The target is acyl carrier protein from Candidatus Staskawiczbacteria.

Target sequence: MAADSIQERVIAKICEYFGKEREEVTPETRFREDVLADSLDTVEIIMELEEEFGINLSDDVVEKIRTVGQAAEQVAIAVAIASKKTE

Starting antibody Fv, numbered sequentially along each chain: VH: QVQLQQSGPGLVKPSQTLSLTCGISGDSISSQFPLWNWLRQSPSRGLEWLGRTNRIYGFINDYAVSMKSRITINPDTSRNQFSLQLNSVTPEDTAVYYCARDLFHRGGVRRRRFDVWGRGTLVTVSS VL: QSVLTQPPSASGTPGQRVTISCSGSSSISDRDGINWYQQVPGKPPKLLIYYNDERPSGVSDRFSGSKSGTSASLAISGLQSEDEADYYCEAYDRSLKAEVFGGGTKLTVL

In silico complex, binder last:
């Protein structure tokens, strides 16, 4: 399933950005509480995910993201939408 | 058009709390993407960033690690302002204090750093 | 051991080009780029250059910025007496989790 592949790619990008080992990050990992992301880190990682996957995430969607798994879920939804437009 | 108006006492005794307020006109403390900062400047330490408050994505305050144990920044939506409280001050906290806006643009647009500043408030910590 | 190091002073004569350096340690992040501020005595800093080389509206094209690695340079061409001021670079330090400023460069126009 493309969603599982997307989740692993999202986790990898987050590990790279925050200098974390893969084992430190799970879908339940919280950006603010567990990774200690500041407000600008949150913006930057979202922008890197948008670039990585060739997608756009609306501000309303981004506002609801609290965990790594939620980020991956929204990326997967956006990728699916973008794939349909290219048909 | 965005202007920042600072207020607060200019003299604080050691061990007390320094309190300053920054009023905002031409923008809103509740706007989602501006960041609202406190900084200070002294001859011995130069310019120092202290912390910020903002509403970005369910928003929390960000504080310089060196200040974290003593600092609080609070938004006040009803008065369209934000405050600085710095506890347990010493003479080393004597400085000109500034509030400043950090204008942010998402979507790959490079943001402007501290693009609007208050006039500054000299706070002297002395007995 | 300042995180951003600037020369304490610089000088030039009217019409000349002057550069001011800013050297960062390895902990300086690319996240916010390098930013530059001008400060005239008695006034707050004014943003001159953001994100390495961008000029805000209203800033003369005599001011330009550049960056290579964690080192940056502010250039002022066609130097004018009004350019006499203090100049600060600024960036985000990932180790300190703080915005950090250079010590400032006092520019004298002779």
């Amino acid at each position: 399933m493309a969603a599982d592949s997307i989740q692993e790619r999202v986790i990898a990008k987050i590990c790279e950005y925050f200098g974390k080992e893969r084992e430190e990050v799970t879908p339940e990992t919280r950006f603010r509480e567990d990774v200690l992301a500041d407000s600008l880190d949150t913006v930057e990682i979202i922008m890197e995910l948008e670039e990585e996957f060739g997608i756009n995430l609306s501000d309303d969607v981004v506002e609801k993201i609290r965990t790594v798994g939620q980020a991956a879920e929204q990326v997967a939804i956006a990728v699916a939408i973008a794939s349909k437009k290219t048909e | 058009q965005v202007q920042l108006q600072q207020s607060g006492p200019g003299l604080v005794k050691p061990s007390q709390t320094l309190s300053l307020t920054c009023g905002i006109s031409g923008d809103s403390i509740s706007s989602q993407f501006p960041l609202w900062n406190w900084l200070r400047q002294s001859p011995s330490r130069g310019l120092e960033w202290l912390g910020r408050t903002n509403r970005i994505y369910g928003f929390i305050n960000d504080y310089a690690v060196s200040m974290k144990s003593r600092i609080t920044i609070n938004p006040d939506t009803s008065r369209n302002q934000f405050s600085l409280q710095l506890n347990s001050v010493t003479p080393e906290d004597t400085a000109v204090y500034y509030c400043a806006r950090d204008l942010f643009h998402r979507g790959g647009v490079r943001r402007r750093r501290f693009d609007v500043w208050g006039r500054g408030t000299l706070v002297t910590v002395s007995s | 051991q300042s995180v951003l190091t600037q020369p304490p002073s610089a000088s030039g004569t009217p019409g000349q080009r002057v550069t001011i350096s800013c050297s960062g340690s390895s902990s300086i992040s690319d996240r916010d780029g390098i930013n530059w501020y001008q400060q005239v005595p008695g006034k707050p800093p004014k943003l001159l250059i953001y994100y390495n080389d961008e000029r805000p509206s209203g800033v003369s094209d005599r001011f330009s910025g550049s960056k290579s690695g964690t080192s940056a340079s502010l250039a002022i061409s066609g130097l004018q007496s009004e350019d006499e001021a203090d100049y600060y670079c600024e960036a985000y330090d990932r180790s300190l989790k703080a915005e950090v400023f250079g010590g400032g460069t006092k520019l004298t126009v002779l």

All structures and binding outcomes here come from computation, not measurement.

## Design 1

VH I56, in CDR-H2, rests against target V43. Does VH I56T disrupt association with the target?

Prediction: No, association is essentially unaffected. Threonine only grazes target V43 and E63, so the original hydrophobic contact seems to contribute little. The starting design remains the current lead.

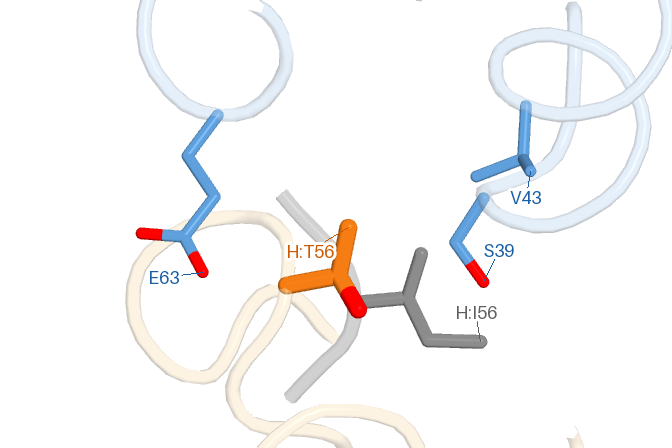
VH I56T near target S39, V43 and E63, with the old side chain gray, the new one orange and target residues blue. In every panel, a dashed line is a polar contact in that particular model; the text follows the consensus of the predictions, so the two can differ.

## Design 2

VH Y57 touches target V62 and E63, VH I60 meets target R32, and VH G108 brushes M47. Does VH Y57I+I60V+G108Y make the binder stick better?

Prediction: No, binding stays roughly where it was. Isoleucine moves to target T42 and R66, valine keeps the R32 contact, and tyrosine finds no lasting partner. One set of contacts apparently substitutes for another, and the lead stands.

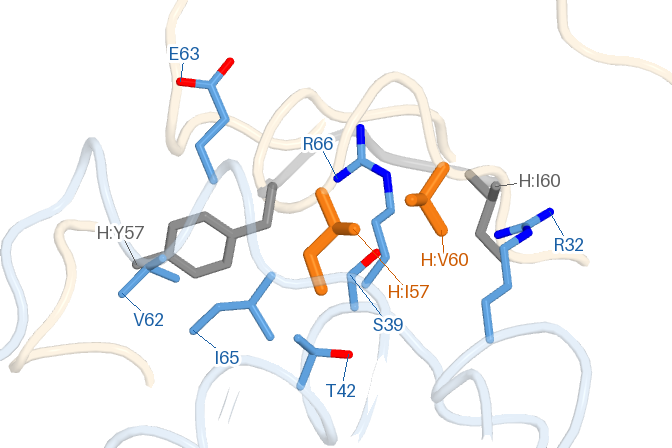
VH Y57I+I60V near target R32, T42, V62 and R66.

## Design 3

VH F104, in CDR-H3, lies against target V43. Is binding better or worse with VH F104N?

Prediction: Worse. No reliable pose emerges, so new contacts cannot be read. Small, polar asparagine may cover this nonpolar patch poorly, and the mutation is dropped.

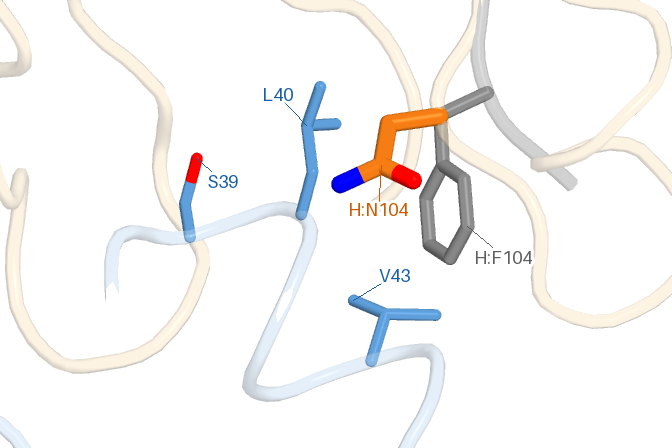
VH F104N near target S39, L40 and V43.

## Design 4

VH N54 hydrogen-bonds to target S39, while VH F104 covers V43. Does VH N54G+F104V disrupt association?

Prediction: No, association is about the same. Glycine gives up the hydrogen bond, valine reaches target M47, and VH V109 takes over V43. The nonpolar patch stays covered, which may explain the tolerance. The lead is unchanged.

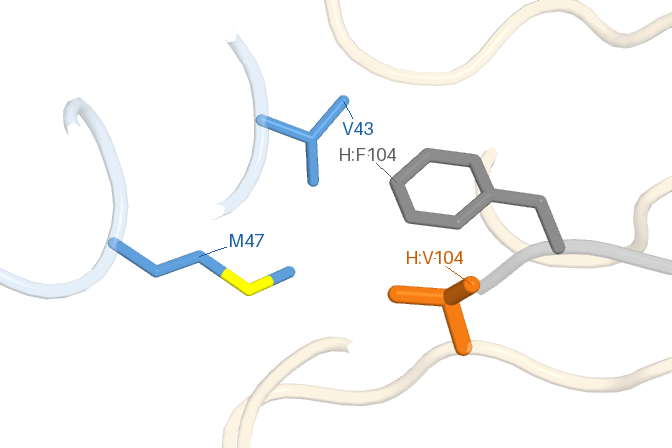
VH F104V near target V43 and M47.

## Design 5

VH I60 contacts target R32, while VH G108 and VH R113 skim M47 and L40. Would VH I60L+G108P+R113L improve binding?

Prediction: No, binding holds level. Neither leucine engages the target, and proline still skims M47. New salt bridges from VH R110 and VL R94 to target E44 may offset the losses. The lead stays.

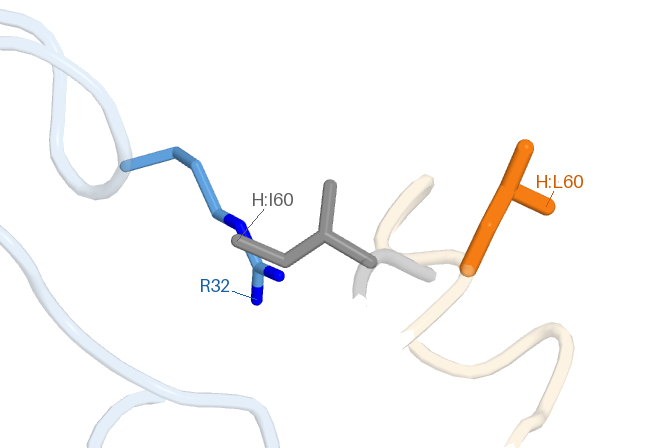
VH I60L near target R32.

## Design 6

VL Y92, in CDR-L3, makes only glancing contact with target D38. Does VL Y92R leave binding better or worse than the current lead's?

Prediction: Better. Arginine forms salt bridges with target D38 and D41 and lies against L40. It probably suits this spot because its charged tip complements the acids while its long stem covers the leucine. This design becomes the current lead.

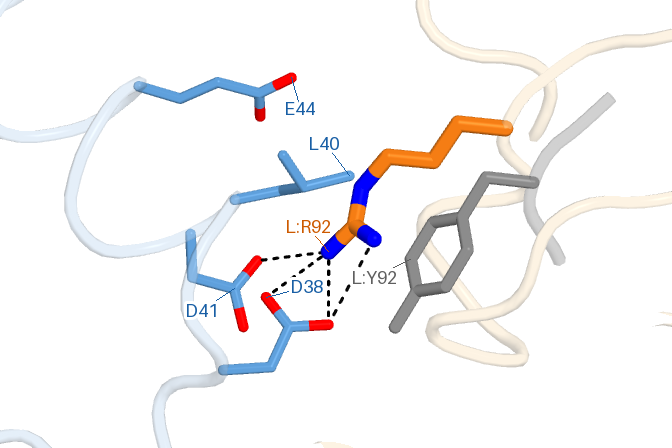
VL Y92R near target D38, L40, D41 and E44.

## Design 7

VH I60 sits against target R32. Does VH I60S disrupt association?

Prediction: Yes, association weakens. Serine hardly reaches target R32 or S39. Leucine also lost the R32 contact in design 5 without a net penalty, so hydrophobic bulk may matter more than that particular contact, perhaps by supporting CDR-H2. Isoleucine stays.

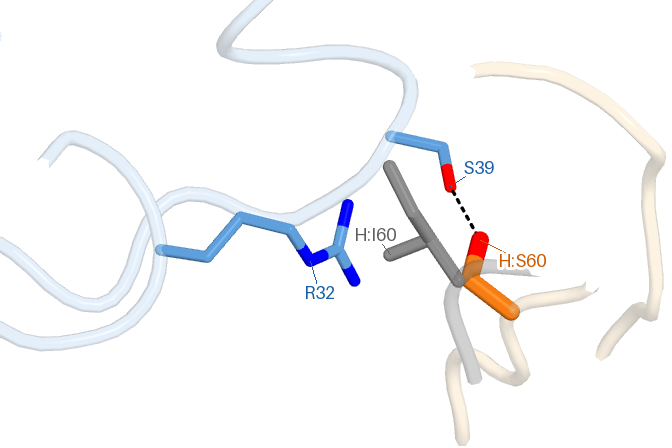
VH I60S near target R32 and S39.

## Design 8

VH Y57 now touches target T42, V43, V62 and E63. VH R106 forms salt bridges with target E50 and D59, and VH R113 has no regular partner. Does VH Y57M+R106Y+R113V strengthen binding?

Prediction: No, binding worsens. The pose shifts, methionine meets target F31, T42 and I65, and valine makes no contact. Tyrosine hydrogen-bonds to E50 but cannot form salt bridges. Lost charge pairing is a plausible cause, though no mutation is isolated, and none is kept.

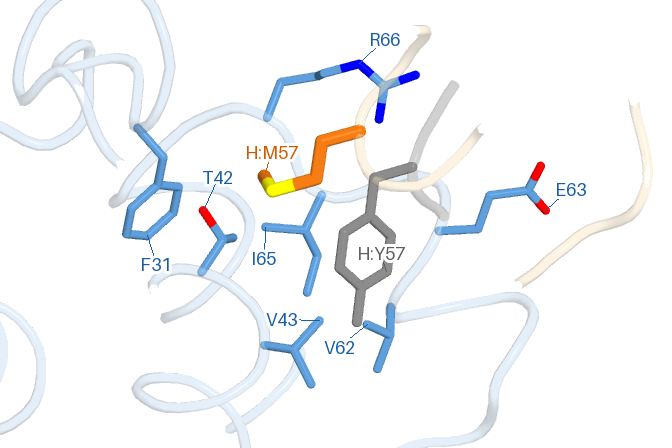
VH Y57M near target F31, T42, V62 and I65.

## Design 9

VH Y57 spans target T42, V43, V62 and E63, VH R111 lacks a stable contact, and VL R31 pairs with target E48 and E51. How does VH Y57P+R111K + VL R31H compare with the lead?

Prediction: It binds worse. Proline offers just a backbone hydrogen bond to target R66, and neither lysine nor histidine engages. The lost VL R31 salt bridges or proline's rigidity could be responsible. The lead stands.

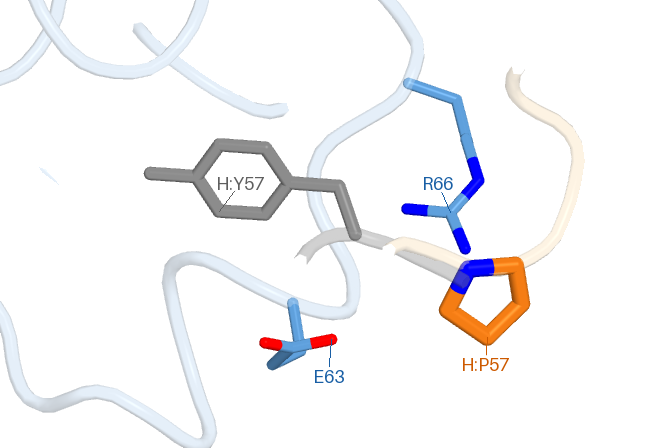
VH Y57P near target E63 and R66, with the old binder laid onto the new pose.

## Design 10

The ring of VH Y57 still covers target T42, V43, V62 and E63. Does removing it with VH Y57G disrupt association?

Prediction: No, association is largely unaffected. Glycine makes only faint contacts, but VH Q32 reaches target D59 and D60, and VH R55 reaches E63. Neighbors seem to compensate, so many contacts need not make a residue essential. The lead keeps tyrosine.

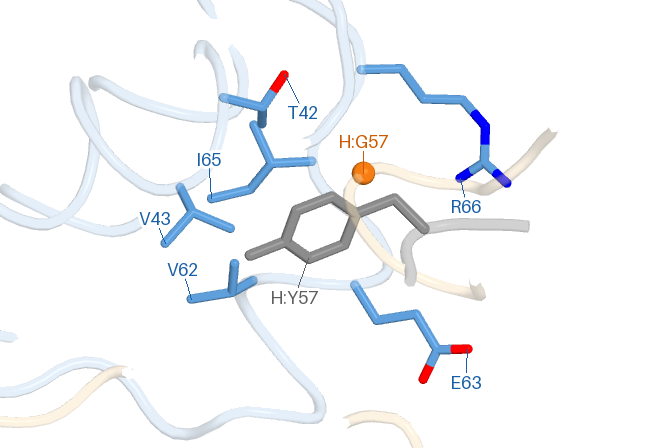
VH Y57G near target T42, V43, V62 and E63.

## Design 11

VH N54 hydrogen-bonds to target S39, VH I56 has lost its contact, and VH F104 lies on V43. Does VH N54V+I56L+F104H make the binder stick better?

Prediction: Yes, binding improves. In a shifted pose, valine meets target S39, leucine meets T42, and histidine touches M47 while hydrogen-bonding to E44. VH F33 settles onto target V43, I46 and M47. Better coverage of this nonpolar patch may outweigh the loss of VH R106's salt bridge to D59. The mutations share the credit and enter the lead together.

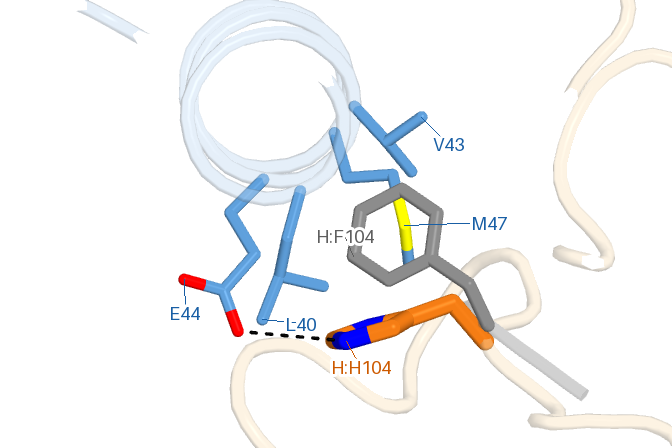
VH F104H near target V43, E44 and M47, with the old binder laid onto the new pose.

## Design 12

VH Y57 now touches target E63 and hydrogen-bonds to the I65 backbone, while VH H105 has no consistent partner. Is binding better or worse with VH Y57K+H105Y?

Prediction: Far worse. The complex has no dependable pose, so contacts cannot explain the decline or assign it to either mutation. Both are discarded.

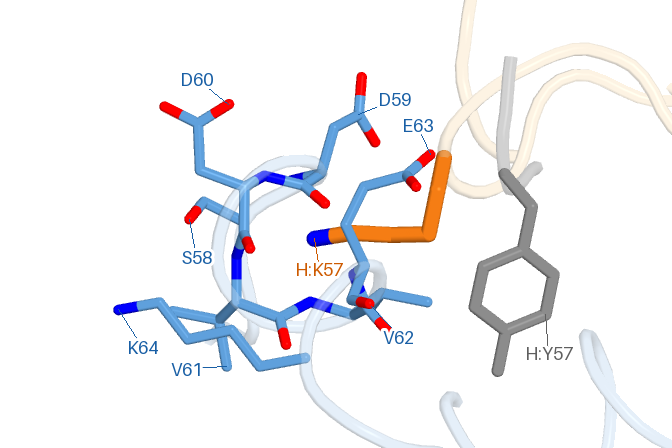
VH Y57K near target D59, V62 and E63, with the variant laid onto the earlier design's pose.

## Design 13

VH F33 covers target V43, I46 and M47, VH L56 touches T42, and VH Y57 meets E63 and I65. Does VH F33T+L56Y+Y57D disrupt association?

Prediction: Yes, severely. Tyrosine gains hydrogen bonds to the target backbone at V62 and I65, and aspartate pairs with R66. However, threonine loses the nonpolar patch, and VH H104 loses its hydrogen bond to target E44. These central losses may outweigh the gains at the edge. The lead is retained.

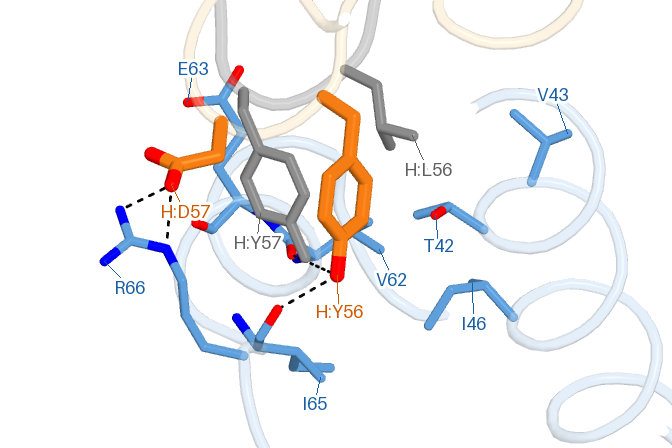
VH L56Y+Y57D near target T42, V62, I65 and R66.

## Design 14

In CDR-H3, VH V109 leans on target M47 and E48, and VH R110 forms a salt bridge with E48. Would VH V109A+R110G improve binding?

Prediction: Yes, it binds better. Alanine keeps valine's contacts and adds a backbone hydrogen bond to target E51, while glycine's backbone bonds to E44. Smaller side chains may let the loop sit closer to the helix, repaying the lost salt bridge. The pair joins the lead.

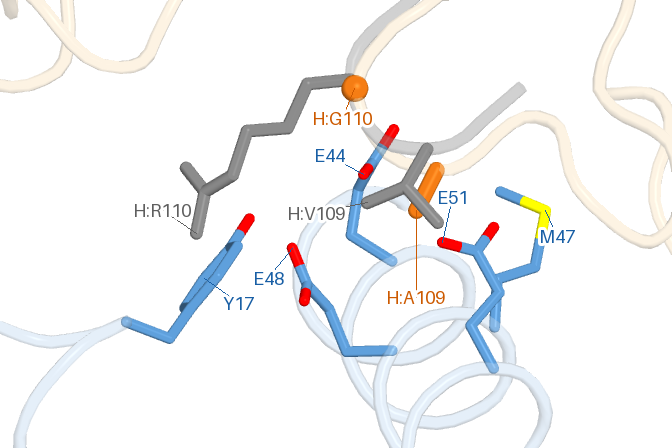
VH V109A+R110G near target E44, M47, E48 and E51.

## Design 15

VH Q32, in CDR-H1, touches target D59 and hydrogen-bonds to the L57 backbone. Does VH Q32R leave binding better or worse?

Prediction: Worse. Arginine keeps the hydrogen bond and gains salt bridges to target E50 and D59. Yet VH R106 loses contacts with target E50 and N56, and VH H104 loses its hydrogen bond to E44. The new arginine may be competing with VH R106 for the same acid. Glutamine stays.

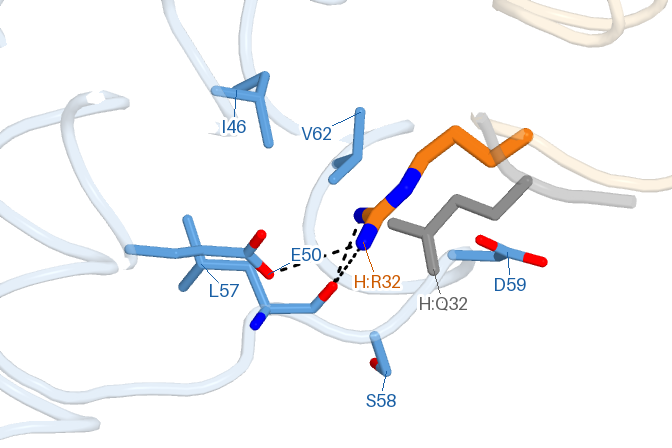
VH Q32R near target E50, L57 and D59.

## Design 16

VH Q32 meets target L57 and D59, VH F33 rests on M47, and VL R31 touches Y17 and pairs with E48. Does VH Q32R+F33K + VL R31K disrupt association?

Prediction: Yes, association suffers. Arginine pairs with target D59, VH K33 finds no partner, and VL K31 hydrogen-bonds to the Y17 backbone without reaching E48. VH R106 also loses its salt bridge to target E50. Crowded positive charges may be interfering with one another. The lead is unchanged.

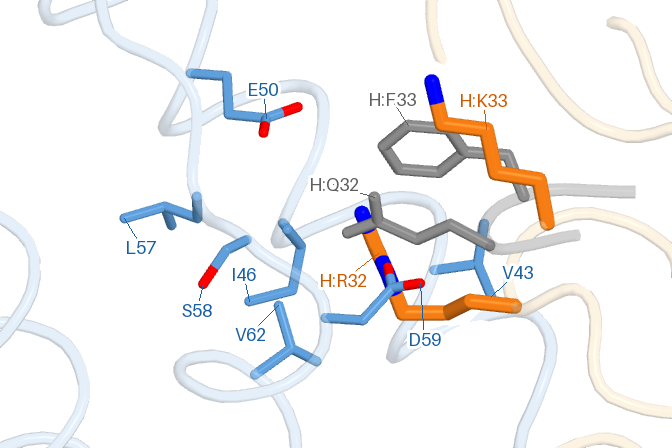
VH Q32R+F33K near target E50, D59 and V62.

## Design 17

VH F33 rests on target M47, VH Y57 meets E63, I65 and R66, and the VH G108 backbone bonds to E51. Does VH F33K+Y57G+G108K make the binder stick better?

Prediction: Yes, binding improves. VH K33 lies along target M47 and pairs with E50, which VH R106 releases. VH K108 pairs with target E51, and glycine's backbone bonds to D59. VH L35 and VH L56 gain contacts with V43 and V62. Each lysine has its own acid here, which probably helps, though no mutation is isolated. All are carried into the lead.

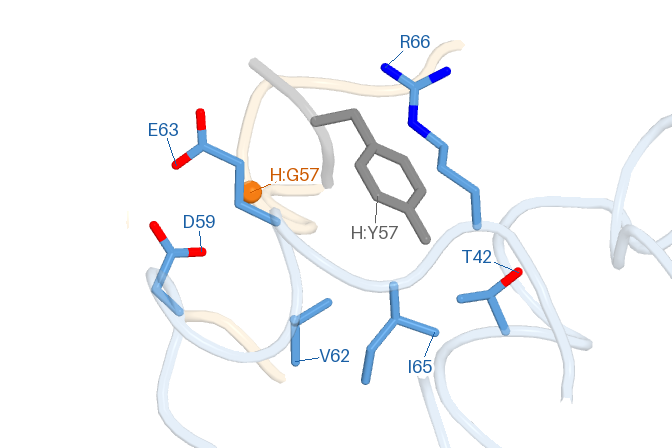
VH Y57G near target D59, V62, E63 and R66.

## Design 18

VH Q32 hydrogen-bonds to the target backbone at L57 and D59, VH R55 pairs with D59, and VH L103 makes no persistent contact. Is binding better or worse with VH Q32R+R55Y+L103T?

Prediction: Neither; it looks about equal. Arginine pairs with target E50 and D59, tyrosine touches D59, and threonine stays unengaged. The D59 salt bridge effectively changes hands, which may explain the tie. The lead stands.

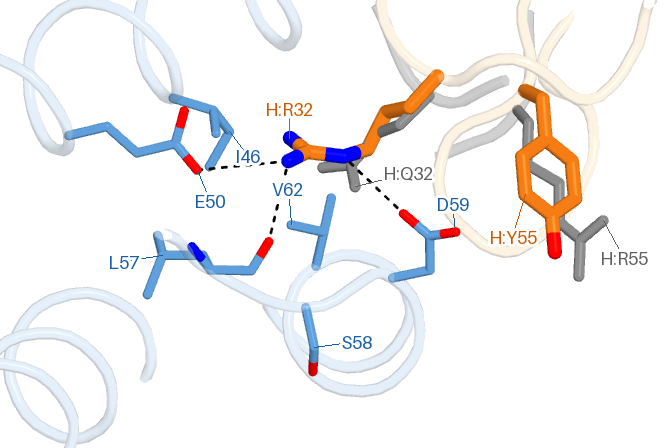
VH Q32R+R55Y near target E50, L57 and D59.

## What this target favors

Design 17 is the best overall and is predicted to bind far better than the start. It carries VH F33K+N54V+I56L+Y57G+F104H+G108K+V109A+R110G and VL Y92R.

Final sequence: VH: QVQLQQSGPGLVKPSQTLSLTCGISGDSISSQKPLWNWLRQSPSRGLEWLGRTVRLGGFINDYAVSMKSRITINPDTSRNQFSLQLNSVTPEDTAVYYCARDLHHRGKAGRRRFDVWGRGTLVTVSS VL: QSVLTQPPSASGTPGQRVTISCSGSSSISDRDGINWYQQVPGKPPKLLIYYNDERPSGVSDRFSGSKSGTSASLAISGLQSEDEADYYCEARDRSLKAEVFGGGTKLTVL

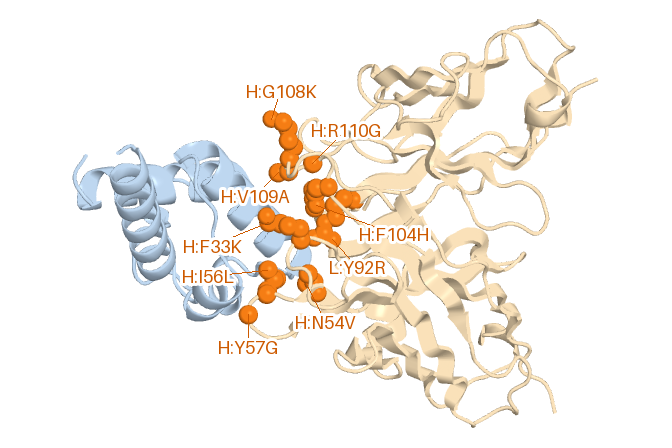
The whole final complex, with the target pale blue, the binder pale orange and side chains that differ from the start as orange spheres.

The predictions favor covering the target's nonpolar L40, V43, M47 and V62 while giving the surrounding acids well-spaced positive partners. The clearest single gain is VL R92, pairing with target D38 and D41. VH K33, VH K108 and VH R55 serve target E50, E51 and D59.

Leucines at VH 35 and 56 supply nonpolar contact, and VH 60 prefers a hydrophobic side chain. VH H104 suits the boundary between target M47 and E44. Small residues at VH 109 and 110 appear to let CDR-H3 approach closely, and VH 57 needs no side chain.

The predictions argue against asparagine at VH 104, serine at VH 60, and arginine at VH 32 when nearby positive charges already serve the same acids. The combinations VH Y57K+H105Y and VH F33T+L56Y+Y57D are also best avoided. A new salt bridge is expected to help only when it costs little elsewhere in the interface.